Researcher: The target is a rhodanese-related sulfurtransferase from Rhodospirillales: MFGWFTNPAAEATLAAHVKLTAPRTIMQWIEDDSVVIVDVREENEWASAHIPGATLMPLSRFNPAAVPVDSSKRLVFHCQSGMRCGMAAAKMVEAGFDGEINRMEGGLMGWRMQGGKIATS

The starting antibody Fv, its chains numbered sequentially and prefixed H: and L:, is: VH: QVQLVQSGAEVKKPGASVKVSCKASGYTFTKLLIHWVRQAPGQGLEWMGYIYPKDGSTKYAQNFQDRVTMTRDTSISTAYMELSRLRSDDTAVYYCARDFSLSEDDDSGYWGQGTTVTVSS VL: DIVMSQSPSSLSASVGDRVTITCKSSQSLLMSILGVNALAWYQQKPGKSPKLLIYWGSVRLSGVPDRFSGSGSGTDFTLTISSLQPEDFATYYCQQDYGTVTFGQGTKLEIK

Backbone model:
Amino acid sequence: MFGWFTNPAAEATLAAHVKLTAPRTIMQWIEDDSVVIVDVREENEWASAHIPGATLMPLSRFNPAAVPVDSSKRLVFHCQSGMRCGMAAAKMVEAGFDGEINRMEGGLMGWRMQGGKIATS
Amino acid sequence: QVQLVQSGAEVKKPGASVKVSCKASGYTFTKLLIHWVRQAPGQGLEWMGYIYPKDGSTKYAQNFQDRVTMTRDTSISTAYMELSRLRSDDTAVYYCARDFSLSEDDDSGYWGQGTTVTVSS
Amino acid sequence: DIVMSQSPSSLSASVGDRVTITCKSSQSLLMSILGVNALAWYQQKPGKSPKLLIYWGSVRLSGVPDRFSGSGSGTDFTLTISSLQPEDFATYYCQQDYGTVTFGQGTKLEIK
């Protein structure tokens, strides 16, 4: 694959926009009503366990233009363990999104280990 | 449809130069890097470098640094690779390949059809 | 320079077999900002350009059959074909793109 990691301009753009953010920080943003959380897992994963209030946008049909961006709030992507949210973040940057993108460290697994709330179905 | 169409086969003598062209279509030529990769008969793939068509900047593999020149003409969406001081072990198929774009997920990484360069005395 | 060591160099197998090909890099390919590995797998048939199968270590390109899977992280990577088909007869390459580009030496897969 030829791409982002051979092009210094693309790598610098990613570094300027994408942050790895701890679940406890995101929990505080939820308390402050200052976050939009997007879950990029698939429907079956969502149904078995998800973060209350998160928006489901499966990576398999992910459209950056449809992400519910709120300029007054932080944007967070999460997946199960961290990889799919990296791809969602990369798709946002490639589409020209110029804001900060937070990837949840450890995904839903990290969230659960830190005592985060879970909903089903 | 994204396409990379390369110039025809070349036969050269040792000490000569060869210039291979790669005409791109189906996307914005200036947005993505063009890489050059060669393959000697019965051998593996060898990366030669890239050009960024927007500004003409290049990065060359160490083995080719002193013999390769990559250029482009944005008015005809064409990239060029010139290899000088040819020797018999430069006999290979030379490919151009475009950077991968996440927004074109059904795109398998576009490669040109290859250009056979034969160097013989 | 990142060295890519691919094994085996050749492999003979039957239709329906499970096949594994390994690739080892001289340094970690994990890109922490995105949580992905700068590692790809290609298939090349004789007389044809290489075809990308898997990127970022484990992401299968759209249209690639699900019998192809990539696994591993950091320095050690594996391509698996879960049930070999006649059209899978090809040479396979791993490739890193962390700063520069380096290919493995290739694995020629022959069908018995």

Modeller: All structures and effects on binding here are computed, not measured.

Researcher: What does L:Met31 to Asn do?

Modeller: The methionine, in CDR-L1, rests against target Phe5. Predicted binding improves, making this the working design. Asparagine keeps that contact and hydrogen-bonds to target Glu11, although L:Ser32 loses its backbone bond to target Arg103. A compact, neutral polar group probably suits this spot.

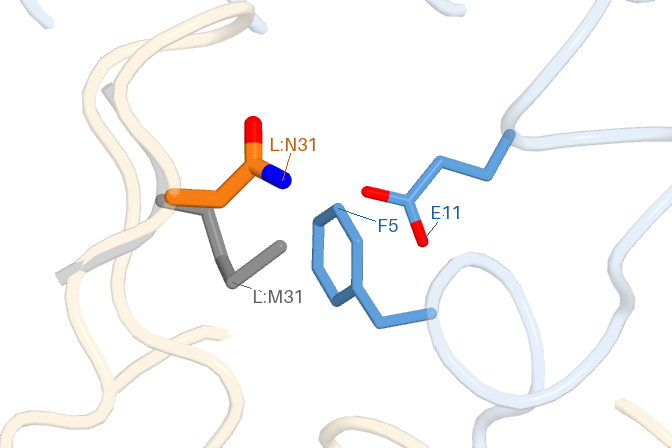
L:Met31 to Asn beside target Phe5 and Glu11, with the old side chain gray, the new orange and target residues blue. Each close-up shows one of several predicted models, with close polar atoms joined by dashes; the discussion ignores those that don't recur across predictions.

Researcher: And H:Leu33 to Glu with H:Phe100 to Val?

Modeller: The leucine grazes target Thr6 and Asn7, the phenylalanine target Met1 and Phe2. Predicted binding is about unchanged, so neither replacement stays. Glutamate hydrogen-bonds to Thr6 and Asn7, and valine meets Met1, but H:Ser103 loses a bond to target Glu94, perhaps offsetting the gains.

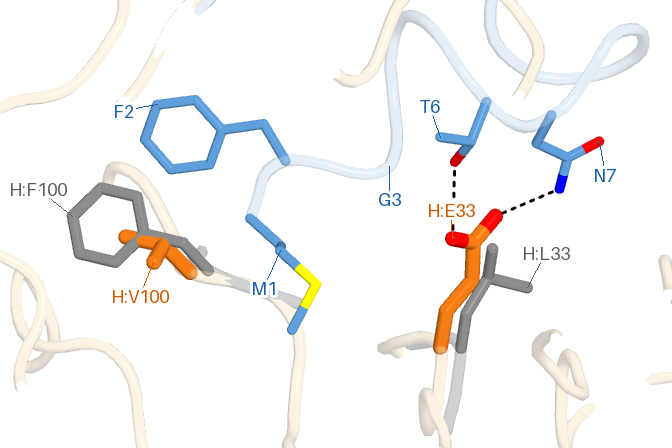
H:Leu33 to Glu and H:Phe100 to Val, with target Met1, Phe2, Thr6 and Asn7.

Researcher: What about L:Leu34 to Ile?

Modeller: This leucine contacts target Phe5, Leu14, Gly86 and Ala90, and its backbone bonds to Arg103. The calculation has no real preference, and leucine remains. Isoleucine keeps only the Phe5, Leu14 and Gly86 contacts, which apparently suffice.

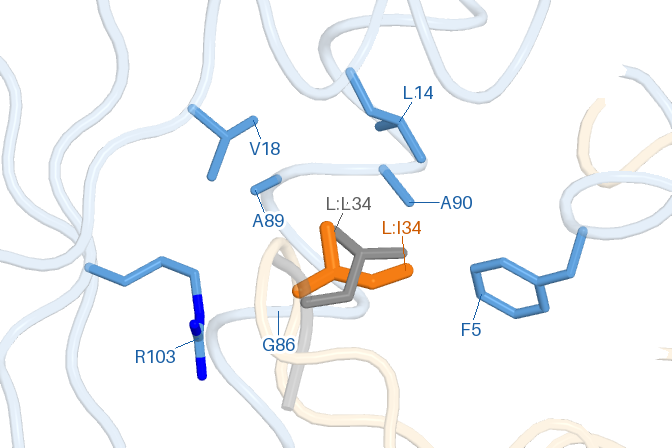
L:Leu34 to Ile among target Phe5, Leu14, Gly86 and Ala90.

Researcher: How does H:Phe100 to Trp with H:Leu102 to Gln fare?

Modeller: In CDR-H3, the phenylalanine brushes target Met1 and Phe2, while the leucine lies against target Trp4, Ala90 and Lys91. The design is strongly disfavored by the calculation. Tryptophan engages Met1 and bonds to Phe2 backbone to backbone, but glutamine retains only the leucine's backbone bond to target Glu94. Lost nonpolar packing is the likely cost.

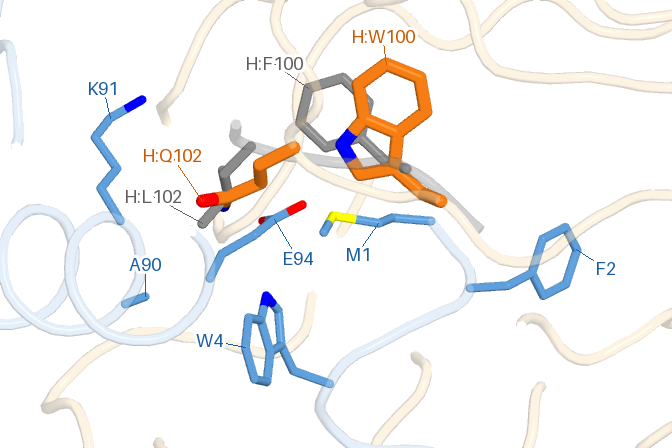
H:Phe100 to Trp and H:Leu102 to Gln, with target Met1, Trp4, Ala90 and Glu94.

Researcher: And L:Asn31 to Phe with L:Leu34 to Ser?

Modeller: Both original residues touch target Phe5; the asparagine also bonds to Glu11, and the leucine reaches the target's helices. Predicted binding is greatly reduced. No reliable pose emerges, so it is only an inference that serine is too small and polar, or phenylalanine too bulky.

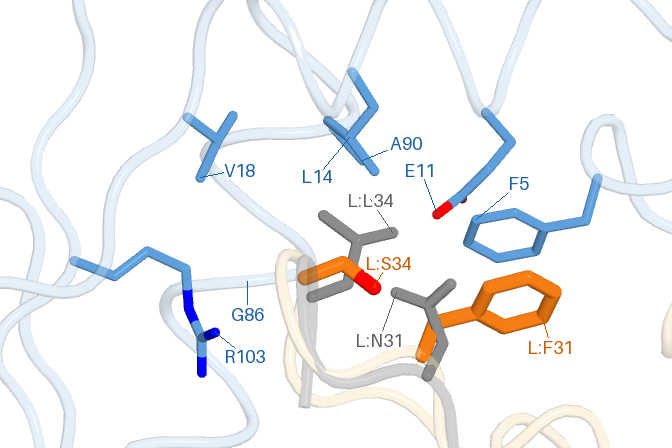
L:Asn31 to Phe and L:Leu34 to Ser, with target Phe5, Glu11 and Leu14.

Researcher: What happens with H:Tyr50 to Phe?

Modeller: This CDR-H2 tyrosine leans on target Thr6 and hydrogen-bonds to its backbone. Predicted binding holds about level, and the replacement is not kept. The ring still meets Thr6, suggesting the hydroxyl is dispensable.

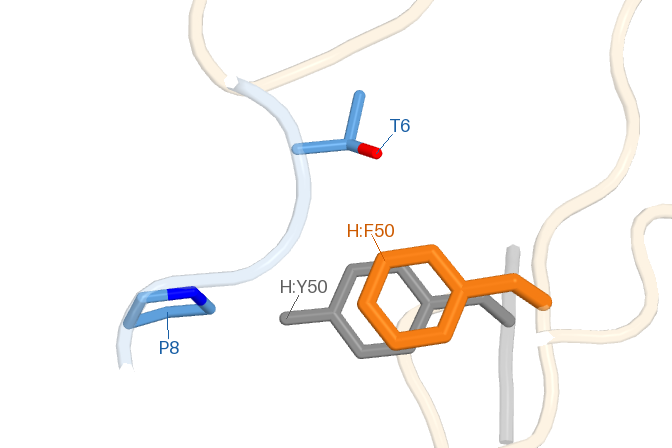
H:Tyr50 to Phe near target Thr6 and Pro8.

Researcher: And L:Ile33 to Thr?

Modeller: The isoleucine covers target Leu14, Ala15 and Val18. The calculation rates both designs alike, so isoleucine stays. Threonine gives up Ala15, and L:Asn31 loses its bond to target Glu11, but L:Ser32 regains its bond to target Arg103. Threonine's similar branched shape may preserve enough packing.

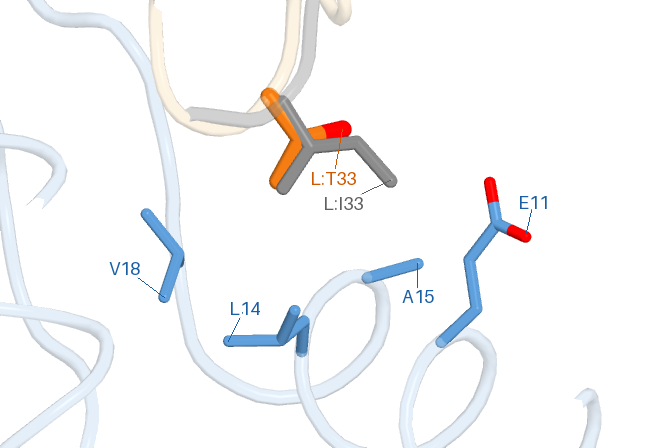
L:Ile33 to Thr beside target Leu14, Ala15 and Val18.

Researcher: What of L:Leu34 to Trp with L:Val59 to Tyr?

Modeller: The leucine sits among target Phe5, Leu14, Gly86 and Ala90; the CDR-L2 valine touches target Met87. The calculation heavily disfavors the pair and yields no trustworthy pose. Either larger ring might crowd the target's helices.

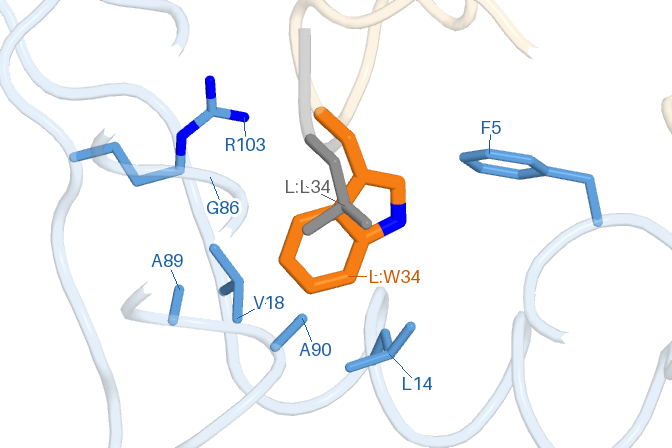
L:Leu34 to Trp with target Phe5, Leu14, Gly86 and Ala90.

Researcher: And H:Leu102 to Ser with L:Val36 to Thr?

Modeller: The leucine contacts target Trp4, Ala90 and Lys91, the valine target Phe5. Predicted binding falls sharply, and the new contacts cannot be placed confidently. Both replacements put hydroxyls where nonpolar groups packed, a plausible penalty that cannot be assigned to either alone.

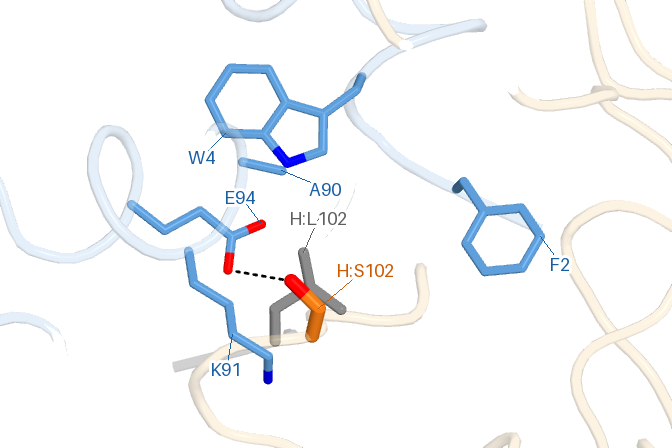
H:Leu102 to Ser with target Trp4, Ala90 and Lys91.

Researcher: How about L:Ser32 to Glu with L:Tyr98 to Leu?

Modeller: The serine skims target Arg103, and the CDR-L3 tyrosine rests on target Phe5. Favored by the calculation, this becomes the working design. Glutamate and leucine only graze those same partners, and L:Asp97 loses a backbone bond to target Thr6. The contacts don't explain the gain, though glutamate might attract the arginine.

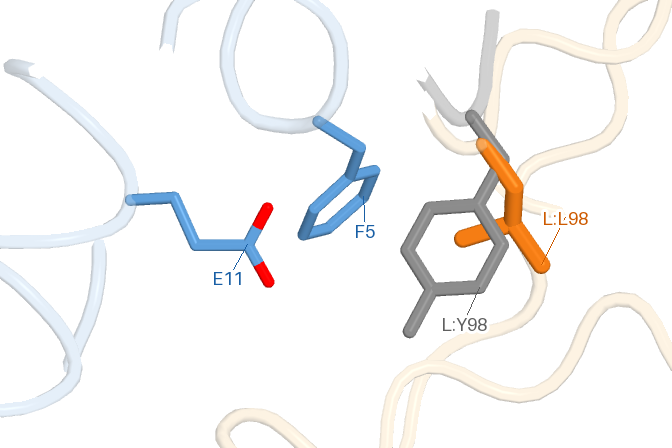
L:Tyr98 to Leu near target Phe5 and Glu11.

Researcher: What follows from L:Asn31 to Asp with L:Tyr55 to Trp?

Modeller: The asparagine touches target Phe5 and bonds to Glu11; the framework tyrosine contacts target Met1. Predicted binding is reduced. Both new residues keep the packing, but aspartate puts a negative charge beside Glu11. Repulsion is a likely cause, though tryptophan may contribute.

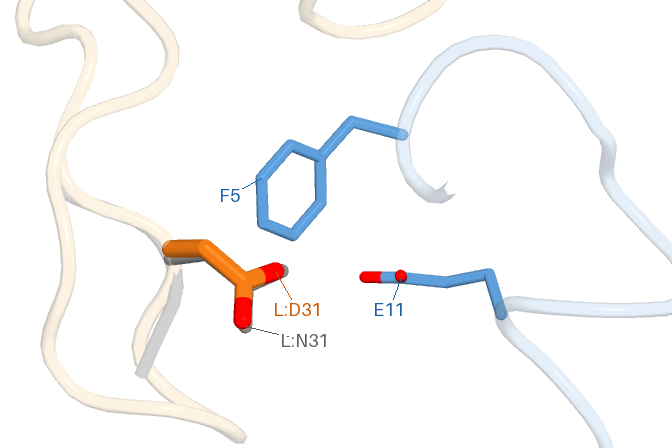
L:Asn31 to Asp beside target Phe5 and Glu11.

Researcher: And L:Asn31 to Tyr with L:Gly35 to Asn?

Modeller: The asparagine again has target Phe5 and Glu11 as partners, while the glycine lightly touches target Met83 and Arg103. The calculation disfavors this design. Tyrosine still bonds to Glu11 and reaches target Leu14, the new asparagine adds little, and L:Leu34 loses its backbone bond to Arg103. Extra bulk may displace the loop.

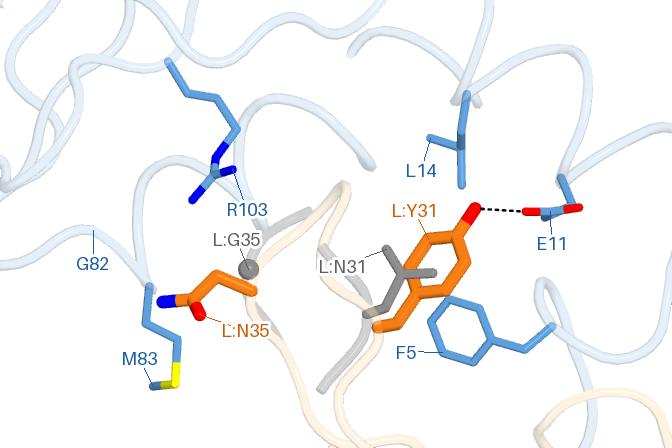
L:Asn31 to Tyr and L:Gly35 to Asn, with target Glu11, Leu14, Met83 and Arg103.

Researcher: What about H:Asp99 to Asn with L:Ile33 to Val?

Modeller: The aspartate contacts target Phe2 and bonds to the Gly3 backbone; the isoleucine spans target Glu11, Leu14, Ala15 and Val18. Predicted binding drops. Asparagine preserves the aspartate's contacts and valine loses only Glu11, so the cause is unclear; the missing charge or methyl group could matter.

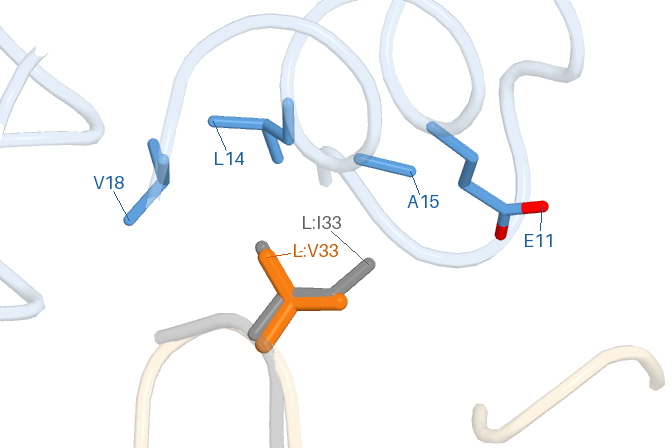
L:Ile33 to Val beside target Glu11, Leu14, Ala15 and Val18.

Researcher: And H:Leu32 to Phe with H:Tyr50 to Phe?

Modeller: The CDR-H1 leucine has no consistent target contact, and the tyrosine touches and bonds to target Thr6. Predicted binding is improved, and both replacements join the working design. H:Phe50 still meets Thr6, while H:Phe32 finds no steady partner. The target's N-terminus shifts, with Met1 replacing Phe2 against H:His35 and H:Ala97. Since H:Phe50 alone was neutral earlier, H:Phe32 may act indirectly, by itself or through the combination.

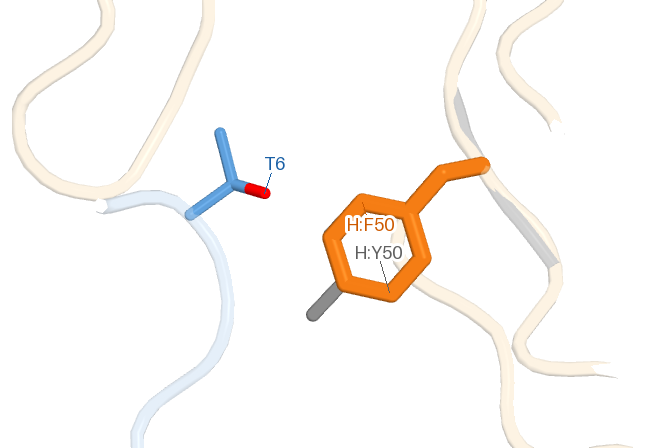
H:Tyr50 to Phe near target Thr6, with the old binder laid onto the new pose.

Researcher: What does H:Gly109 to Ala with L:Leu98 to Tyr do?

Modeller: The glycine grazes target Met1, the leucine target Phe5. This pair is disfavored by the calculation. Tyrosine regains its Phe5 packing, alanine makes no lasting contact, and H:His35 returns from Met1 to target Phe2. Undoing that shift may be the cost, but neither replacement is isolated.

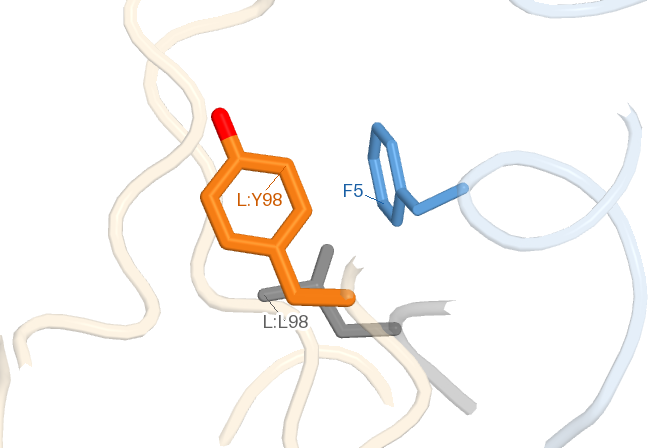
L:Leu98 to Tyr beside target Phe5.

Researcher: Which design is best overall?

Modeller: The one carrying L:Asn31, L:Glu32, L:Leu98, H:Phe32 and H:Phe50. Its predicted binding is greatly improved over the start, and its interface is confidently modelled: VH: QVQLVQSGAEVKKPGASVKVSCKASGYTFTKFLIHWVRQAPGQGLEWMGFIYPKDGSTKYAQNFQDRVTMTRDTSISTAYMELSRLRSDDTAVYYCARDFSLSEDDDSGYWGQGTTVTVSS VL: DIVMSQSPSSLSASVGDRVTITCKSSQSLLNEILGVNALAWYQQKPGKSPKLLIYWGSVRLSGVPDRFSGSGSGTDFTLTISSLQPEDFATYYCQQDLGTVTFGQGTKLEIK

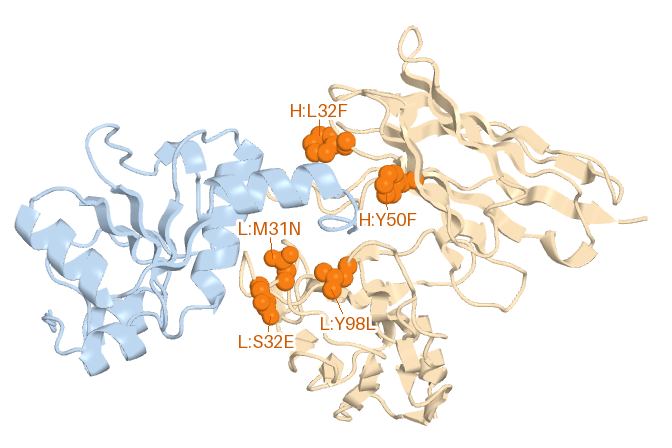
The final complex, with the target pale blue, the binder pale orange and side chains differing from the start as orange spheres.

Researcher: What does this target want from a binder?

Modeller: The predictions favor enclosing its N-terminal loop while covering the neighboring helices. H:His35, H:Ala97 and H:Trp111 surround target Met1, and L:Trp56 meets target Phe2, Trp4 and Phe5. H:Asp99 and L:Asp97 hydrogen-bond to that loop's backbone, and H:Ser101 and H:Ser103 to target Glu94.

They also favor medium-sized aliphatic side chains at L:34 and H:102, and a compact, neutral polar one at L:31. H:50 needs no hydroxyl on its ring, and L:33 tolerates threonine. L:Glu32 with L:Leu98, and H:Phe32 with H:Phe50, are supported as pairs.

The changes to avoid, all inferred from paired replacements, are polar side chains at H:102, serine or tryptophan at L:34, and a negative charge or large ring at L:31, beside target Glu11.